The binder, a nanobody, covers a patch of helices and connecting loops on OGG1 from Arabidopsis thaliana, the N-glycosylase/DNA lyase that removes oxidized guanine from DNA. This surface combines basic side chains, an asparagine-rich loop and some nonpolar ground. All the structures here are computed, and every gain or loss in binding is a prediction, not a measurement.

Target sequence: MKRPRPTSQPSISSTVKPPLSPPVTPILKQKLHRTGTPKWFPLKLTHTELTLPLTFPTGQTFRWKKTGAIQYSGTIGPHLVSLRQRPGDDAVSYCVHCSTSPKSAELALLDFLNAEISLAELWSDFSKKDPRFGELARHLRGARVLRQDPLECLIQFLCSSNNNIARITKMVDFVSSLGLHLGDIDGFEFHQFPSLDRLSRVSEEEFRKAGFGYRAKYITGTVNALQAKPGGGNEWLLSLRKVELQEAVAALCTLPGVGPKVAACIALFSLDQHSAIPVDTHVWQIATNYLLPDLAGAKLTPKLHGRVAEAFVSKYGEYAGWAQTLLFIAELPAQKTLLQSFSQPINKLDESAEVNETSCDTLKP

Starting nanobody: QVQLVESGGGLVQPGGSLRLSCAASGFTFSSYEMNWVRQAPGKGPEWIATIGTAGDTMYDDSTKGRFTISRDNAKNTLYLQMTSLKPEDTALYYCARQGHSDFGDYEPFDYRGPGTQVTVSS

In silico complex, binder last:
Amino acid sequence: MKRPRPTSQPSISSTVKPPLSPPVTPILKQKLHRTGTPKWFPLKLTHTELTLPLTFPTGQTFRWKKTGAIQYSGTIGPHLVSLRQRPGDDAVSYCVHCSTSPKSAELALLDFLNAEISLAELWSDFSKKDPRFGELARHLRGARVLRQDPLECLIQFLCSSNNNIARITKMVDFVSSLGLHLGDIDGFEFHQFPSLDRLSRVSEEEFRKAGFGYRAKYITGTVNALQAKPGGGNEWLLSLRKVELQEAVAALCTLPGVGPKVAACIALFSLDQHSAIPVDTHVWQIATNYLLPDLAGAKLTPKLHGRVAEAFVSKYGEYAGWAQTLLFIAELPAQKTLLQSFSQPINKLDESAEVNETSCDTLKP
Amino acid sequence: QVQLVESGGGLVQPGGSLRLSCAASGFTFSSYEMNWVRQAPGKGPEWIATIGTAGDTMYDDSTKGRFTISRDNAKNTLYLQMTSLKPEDTALYYCARQGHSDFGDYEPFDYRGPGTQVTVSS
Repeated sequence: MKRPRPTSQPSISSTVKPPLSPPVTPILKQKLHRTGTPKWFPLKLTHTELTLPLTFPTGQTFRWKKTGAIQYSGTIGPHLVSLRQRPGDDAVSYCVHCSTSPKSAELALLDFLNAEISLAELWSDFSKKDPRFGELARHLRGARVLRQDPLECLIQFLCSSNNNIARITKMVDFVSSLGLHLGDIDGFEFHQFPSLDRLSRVSEEEFRKAGFGYRAKYITGTVNALQAKPGGGNEWLLSLRKVELQEAVAALCTLPGVGPKVAACIALFSLDQHSAIPVDTHVWQIATNYLLPDLAGAKLTPKLHGRVAEAFVSKYGEYAGWAQTLLFIAELPAQKTLLQSFSQPINKLDESAEVNETSCDTLKP
Repeated sequence: QVQLVESGGGLVQPGGSLRLSCAASGFTFSSYEMNWVRQAPGKGPEWIATIGTAGDTMYDDSTKGRFTISRDNAKNTLYLQMTSLKPEDTALYYCARQGHSDFGDYEPFDYRGPGTQVTVSS
């Protein structure tokens, strides 16, 4: 849960607690602790449950950076963390560079990784339902769906509409810079994602000057719409975790710049809507080749978006979004190269890593 | 028919300058965001810069103030002014029109030109 920025107004009127309204508790500014030489600790996630190159540079987030040959870094709320996977180690390791406390950083990291959901169990179930999934899964283990903060996820995917990965990343870096600076790793600056209040103080003109184009109006319009929500926009977004997928998508689509694909991304990556299917032209091709062959050659339309989503859910069940995510990753140029190279040394990965960085397909929902 | 045709490439020494042009036809040029993209041998495409319909710009960090994107809507022409050129800038440069999808699609460039070769050699 994001803490709102403290107001300068005195809390004189708060001597009487309003019992039936949302409580107004003074925001206590938690002290941030920086670690000069951070220590590494194991996560209780093996390589088969989490593989960093199959999770972070795949289009579900634009705020995590490759900060070393085997290392990725990013922020979760006030926590700046790094993850790494050493060859020969079974478990993924993490370290905390900045946090409110080491325990709260670890808990936030496990929550962000959806660590209580067993990928092994999901993939076993998908493989029973589709042997093709089973064949791909042998080679692409550990492709997790993240559990991002809903506001953070929403703003990132507003930037993603009709856009390339490199430009999206620069837009998201600009938005991130509006938040509290937490530290630098490997030449990258890391910021806590800005609050809704902070976002509300950036004008459409400022976003346009920063190069957002027409997306500037979507961001400012969405921020304004969220600020108008009873109980606050963050609580409104969080409430969508507790409703049926169709209701969550309908609610999100009332926001400027949010169509069915963007809504499905937010639902899948931040709202615990594990059956959400972000349908784009790539996912359309997968669907018409394997699930809906009678629609081969047709163009994707708004009506067909829903039919594609239904086909994935019918095939893979309530976690169909996780299955679709792996199928999407398997079609990326970098992963195709990796699949071909299973009988070859890892040296070809240098070319795959560069292709993976230029393959924007994973970063478009 | 949408057409994008690049010109202005060539051989240039390190530290030199070039101005690339992209002539557009077959669509309402002023209504689209436009991009420059480059592709070096053996590498994937690299986005360089975007210019919006209102003239707002965004650049990749690799060209750090050396490249300037501009447009002349009256002439239906996109430009890339390149200065302080380096051997690493050697690539095929092409312009690309930003696509419009009802669904915020993965397909960011719906049309591109054949490109113009830039070679920076000492």

Residues are numbered sequentially along each chain, not by an antibody scheme. In the starting model, the nanobody's E33 in CDR1 forms salt bridges with target R167 and R215, and its framework D61 pairs with target K170. Binder W47, T50 and M58 lie against the helix bearing R167 and K170. CDR3 follows the target's N162–N164 loop and extends F103 to target T301, P302 and H305. Each variant is built on the parent sequence, meaning the best design so far, and is judged against it.

The first variant combines S101H, F103Y, G104N and F109Y, all in CDR3, and is computed to be unfavorable. H101 keeps the backbone hydrogen bond to target N162, and Y103 adds a bond to the backbone of target L300. N104 and Y109 gain hydrogen bonds to target S161 and N164, respectively. The pose shifts, however, and binder D56 loses its bond to target G213 while binder D105 loses its backbone bond to N162. The larger side chains may buy local contacts at the expense of overall fit, though no single mutation can be blamed. The parent sequence stays.

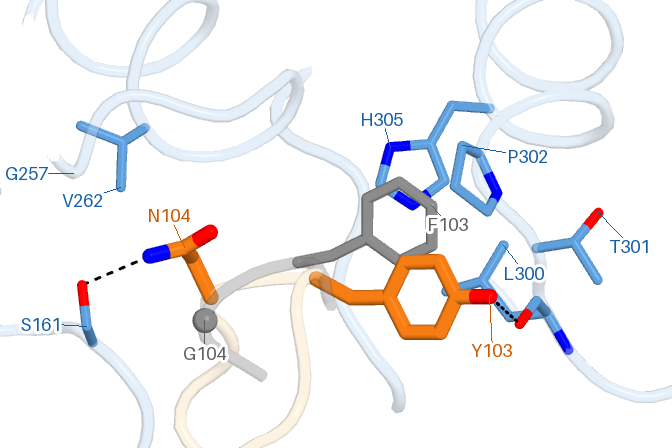
F103Y and G104N, with old side chains in gray and new ones in orange, beside target residues in blue that include S161, V262, L300 and H305. The close-ups each come from a single predicted structure, whose polar contacts are dashed; a bond that most other predictions lack is treated as absent in the text.

Together, N35T, T63V, H100Q and D102E are predicted to be advantageous, and this variant becomes the parent sequence. The contacts do little to explain why. In CDR1, T35 gives up a glancing contact with target N164, and framework position 63 has no lasting contact before or after. In CDR3, Q100 grazes target N162 as the histidine did, and the longer E102 just reaches target P302. The gain belongs to the set as a whole.

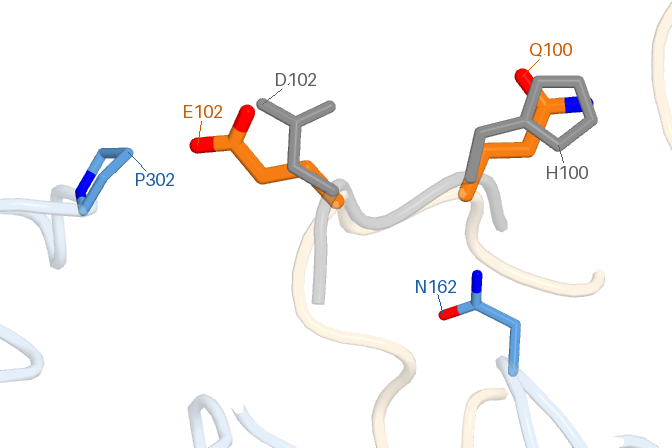
H100Q and D102E with target N162 and P302.

Pairing G52S in CDR2 with Y111V in CDR3 is computed to be neutral. The new serine brushes target G213, while nearby binder D56 trades its hydrogen bond to that glycine's backbone for contact with target R208. Binder W47 also loses touch with target N164. Position 111 makes no persistent contact as either residue. The exchanges appear to cancel, and neither mutation is kept.

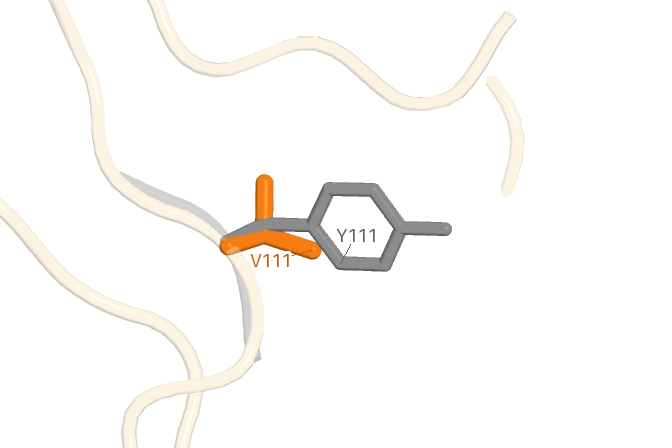
Y111V, with no target residue near enough to draw.

G52S with the reversion V63T is predicted to be tolerated, without a gain. S52 again sits at the edge of target G213, and binder D56 again lets go of that backbone, this time lying against target R208 and forming a salt bridge with K209. Binder Y106 meanwhile loses contact with target F328. An aspartate suits this basic stretch, but the new ion pair may only repay what is lost. The parent sequence is unchanged.

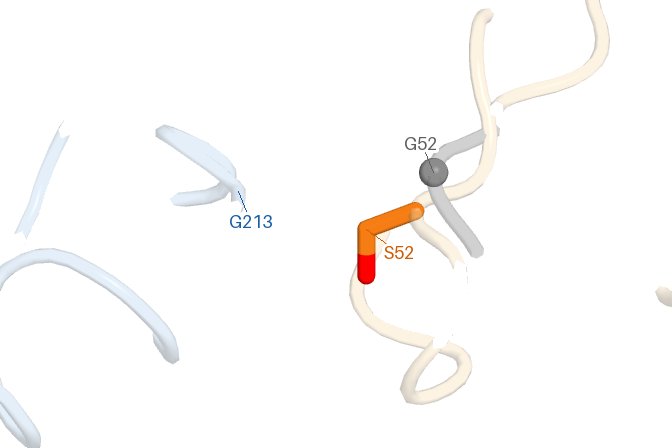
G52S beside target G213.

On its own, Y111V is computed to be neutral and is not carried forward. Neither the tyrosine nor the valine engages the target steadily, which probably explains why removing so large a ring makes so little difference.

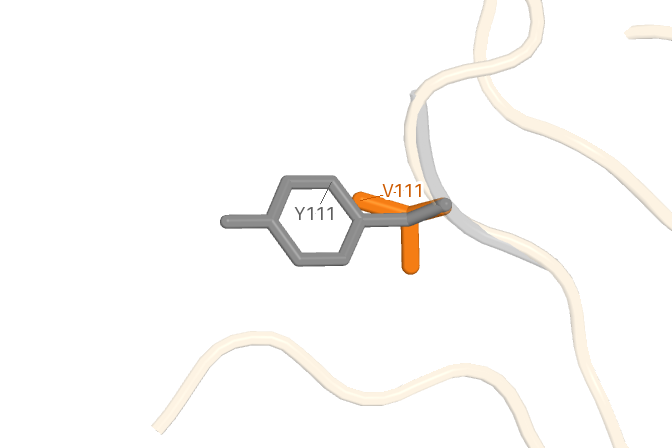
The Y111V site, with no target residue within drawing range.

Combining V63T and Y111V is likewise predicted to be tolerated, leaving the parent sequence in place. Both side chains stay clear of the target. Elsewhere, binder G104 gains a main-chain hydrogen bond with target N162, and binder P108 slips off target N164. These look like small adjustments of CDR3 with no net effect.

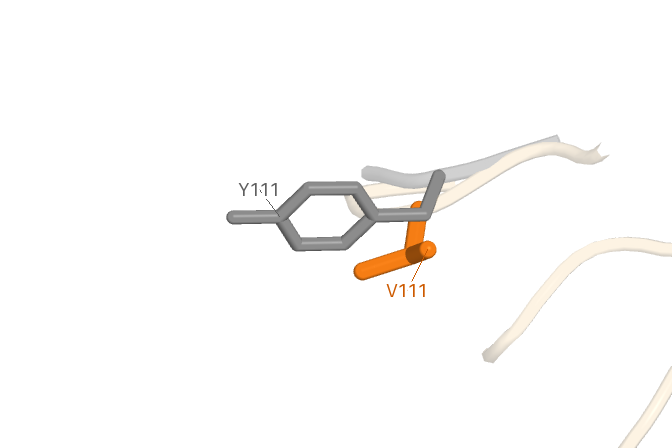
Y111V in the variant that also carries V63T, with no target residue close enough to show.

The framework charge reversal K64E is computed to be neutral. The lysine had no stable partner on the target, whereas the glutamate forms a salt bridge with target K170, and the backbone of binder Y59 picks up a hydrogen bond to the same residue. The charges are well matched, but an ion pair must pay for stripping water from both partners, which may leave little profit here. The mutation is not adopted.

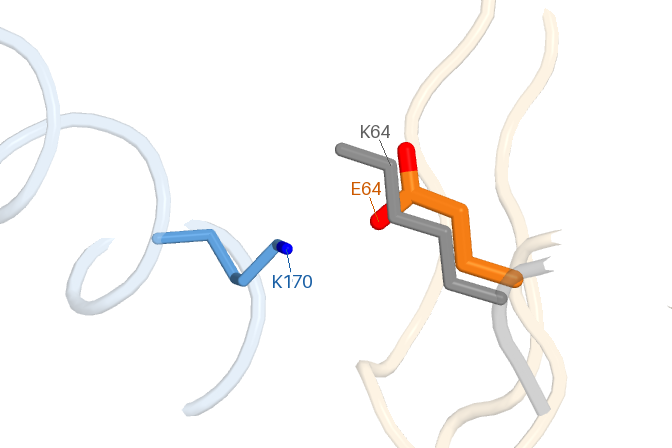
K64E with target K170.

A variant carrying G52S, K64E and Y106F is computed to be slightly favorable and becomes the parent sequence. S52 skims target G213, binder D56 moves from that glycine to target R208, and binder E64 and Y59 engage target K170 as before. In CDR3, Y106 rested against target F328 and used its backbone to bond to target D280 and H282. F106 keeps the F328 and D280 contacts, loses the H282 bond, and settles among target F62, I165 and I168. A ring without a hydroxyl plausibly suits that nonpolar cluster, but the small gain cannot be assigned to any one of the three mutations.

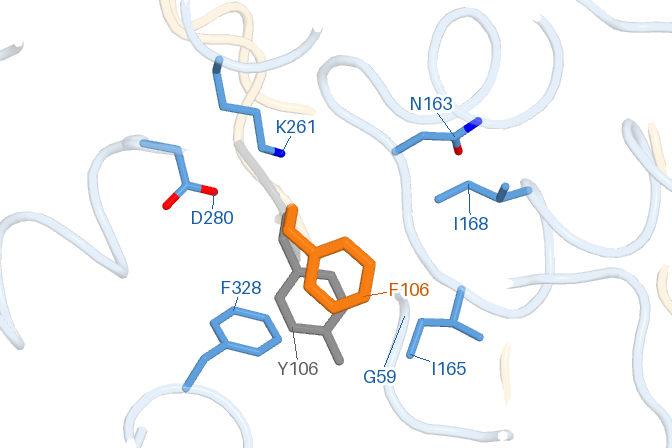
Y106F among target residues including I165, I168, D280 and F328.

Restoring the tyrosine with F106Y, alongside V63T and Y111V, is predicted to be tolerated, with no real change. Y106 lies against target I165, F328 and L332, leaving F62 and I168. Its backbone regains the bond to target H282, which the backbone of binder E107 now also reaches. Positions 63 and 111 remain out of contact. The site apparently accepts either aromatic ring, which argues against crediting the previous gain to phenylalanine alone. The parent sequence keeps F106.

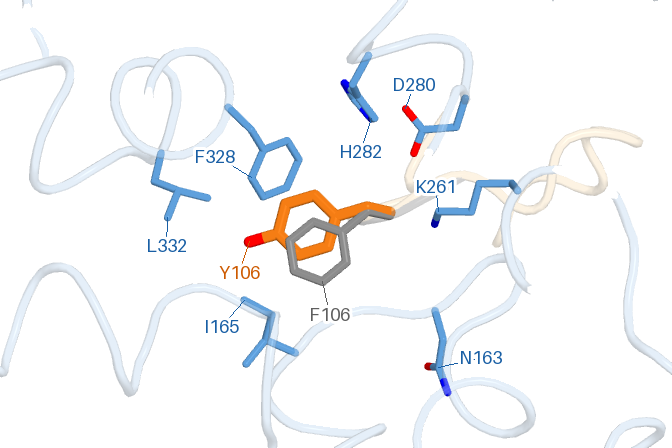
F106Y with target I165, D280, H282, F328 and L332 among the residues drawn.

S52T together with V63T is computed to be neutral. Where the serine only grazed target G213, the threonine sits against both G211 and G213. In CDR3, however, F103 loses contact with target D280, and F106 loses both its backbone bond to D280 and its contact with target F62. Binder Q100 and S101 pick up K364 and D361 near the target's C-terminus, although contacts with a chain end deserve caution. Gains and losses seem to balance, and the variant is set aside.

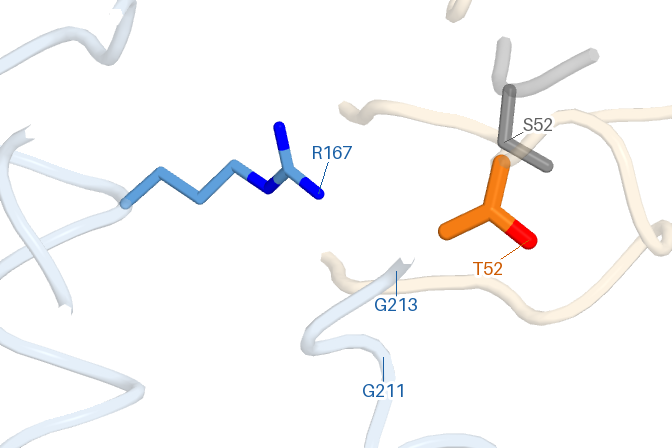
S52T near target R167, G211 and G213.

On the current parent sequence, the V63T and Y111V pair is again predicted to be tolerated but brings no benefit, so it is not kept. Neither position holds a contact with the target before or after, consistent with both lying outside the working interface.

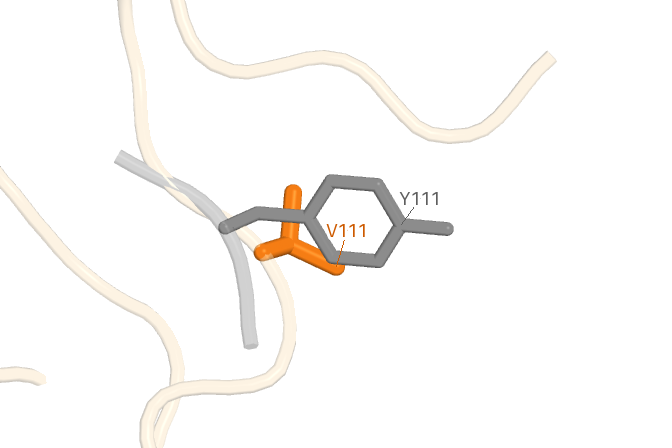
Y111V on this parent sequence, with no target residue near enough to appear.

V63T alone is computed to be neutral, and the valine stays. Residue 63 still does not engage the target. Binder V37 and P45 meet the target's C-terminal stretch around T362 and L363, and binder W47 parts from target N164, with no evident net consequence. This reversion suggests that T63V was not the main source of the earlier four-mutation gain.

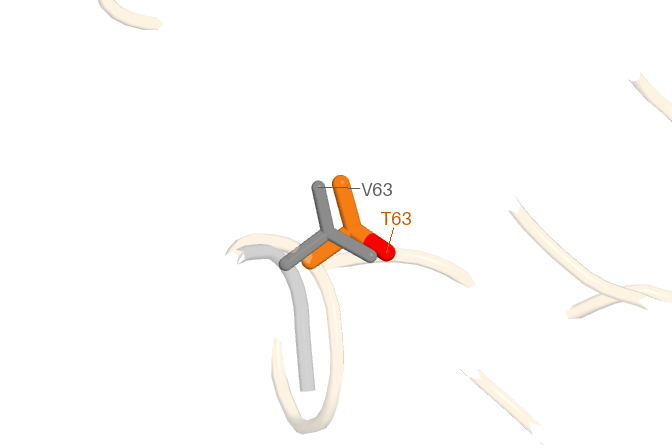
V63T, with no target residue close enough to draw.

By itself, S52T is predicted to be slightly advantageous, and it is carried forward. The threonine again replaces a marginal touch on target G213 with closer packing against G211 and G213, and the backbone of binder E107 gains a hydrogen bond to target H282. Glycines leave a loop's main chain exposed, so an added methyl group can plausibly nestle against it. The mutation is isolated here, but its benefit is small enough that it did not show when V63T accompanied it.

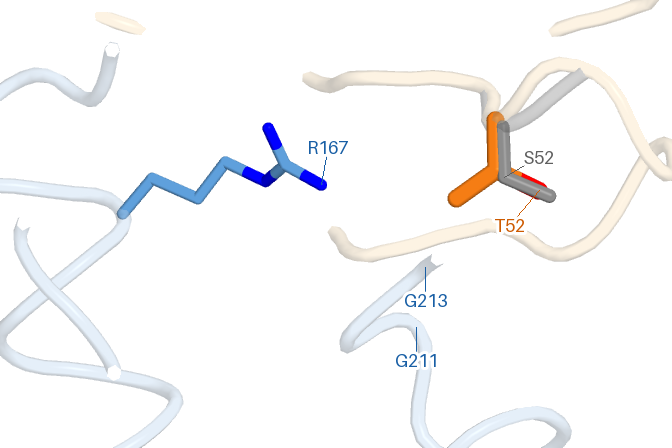
S52T as a single mutation, with target R167, G211 and G213.

The combination of Y59D, S101D and F103N is predicted to be slightly damaging and is dropped. D59 and D101 preserve the bonds to target K170 and N162, respectively, as one might expect for bonds made through the binder's backbone. F103 had spread across target D280, L300, T301, P302 and H305, whereas N103 hydrogen-bonds to H305 and the L300 backbone and stays packed only against L300. Binder W47 also loses contact with K170, and binder D105 and F106 lose backbone bonds to N162 and D280, respectively. The lost aromatic surface is a likely cost, and extra negative charge near D280 may be another, but this variant does not separate them.

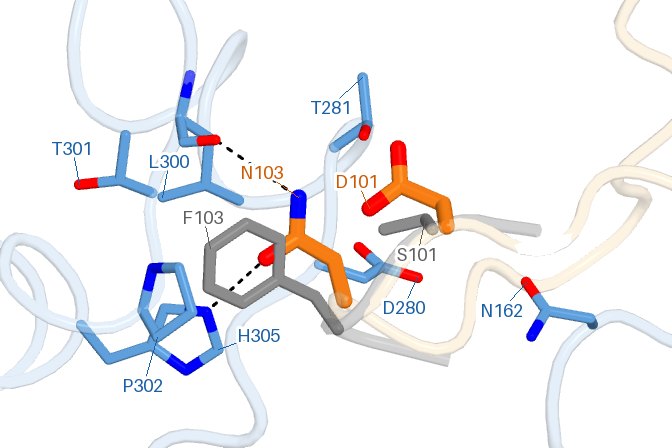
F103N and S101D with target residues including N162, D280, L300, P302 and H305.

The best design overall is the one produced by the single S52T mutation. Relative to the start it carries N35T, G52T, T63V, K64E, H100Q, D102E and Y106F. It is computed to be far more favorable than the starting nanobody, and its interface is modelled with confidence.

Final nanobody: QVQLVESGGGLVQPGGSLRLSCAASGFTFSSYEMTWVRQAPGKGPEWIATITTAGDTMYDDSVEGRFTISRDNAKNTLYLQMTSLKPEDTALYYCARQGQSEFGDFEPFDYRGPGTQVTVSS

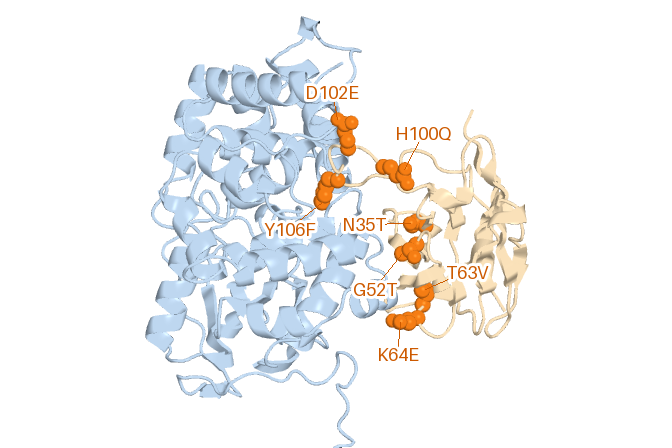
The final complex, with the target in pale blue, the binder in pale orange and the side chains that differ from the start as orange spheres.

Against this surface of OGG1, the predictions favor a binder that meets the basic helices with acidic side chains. Binder E33 faces target R167 and R215, D56 faces K209, and D61 and E64 face K170, although the E64 salt bridge gives no computed gain on its own. The binder's W47, T50 and M58 supply the packing around those charges, and threonine at 52 has a slight edge over serine against the target's G211–G213 loop.

In CDR3, the favored designs keep G104, D105 and E107 in a network of mostly backbone hydrogen bonds with the target's asparagine loop, T281 and H282, with binder P108 and F109 lying along that loop. They also keep phenylalanine at 103 against target L300–H305, and an aromatic ring at 106, either phenylalanine or tyrosine, against target I165 and F328. Many of these positions were never mutated, so their importance is inferred from the modelled contacts. Binder positions 63 and 111 offer little with the substitutions tried. The predictions disfavor enlarging several CDR3 residues at once, G104 among them, and more mildly a small polar residue at 103 combined with aspartates at 59 and 101. Both of those variants make new hydrogen bonds, so an added contact should always be weighed against the ones it displaces.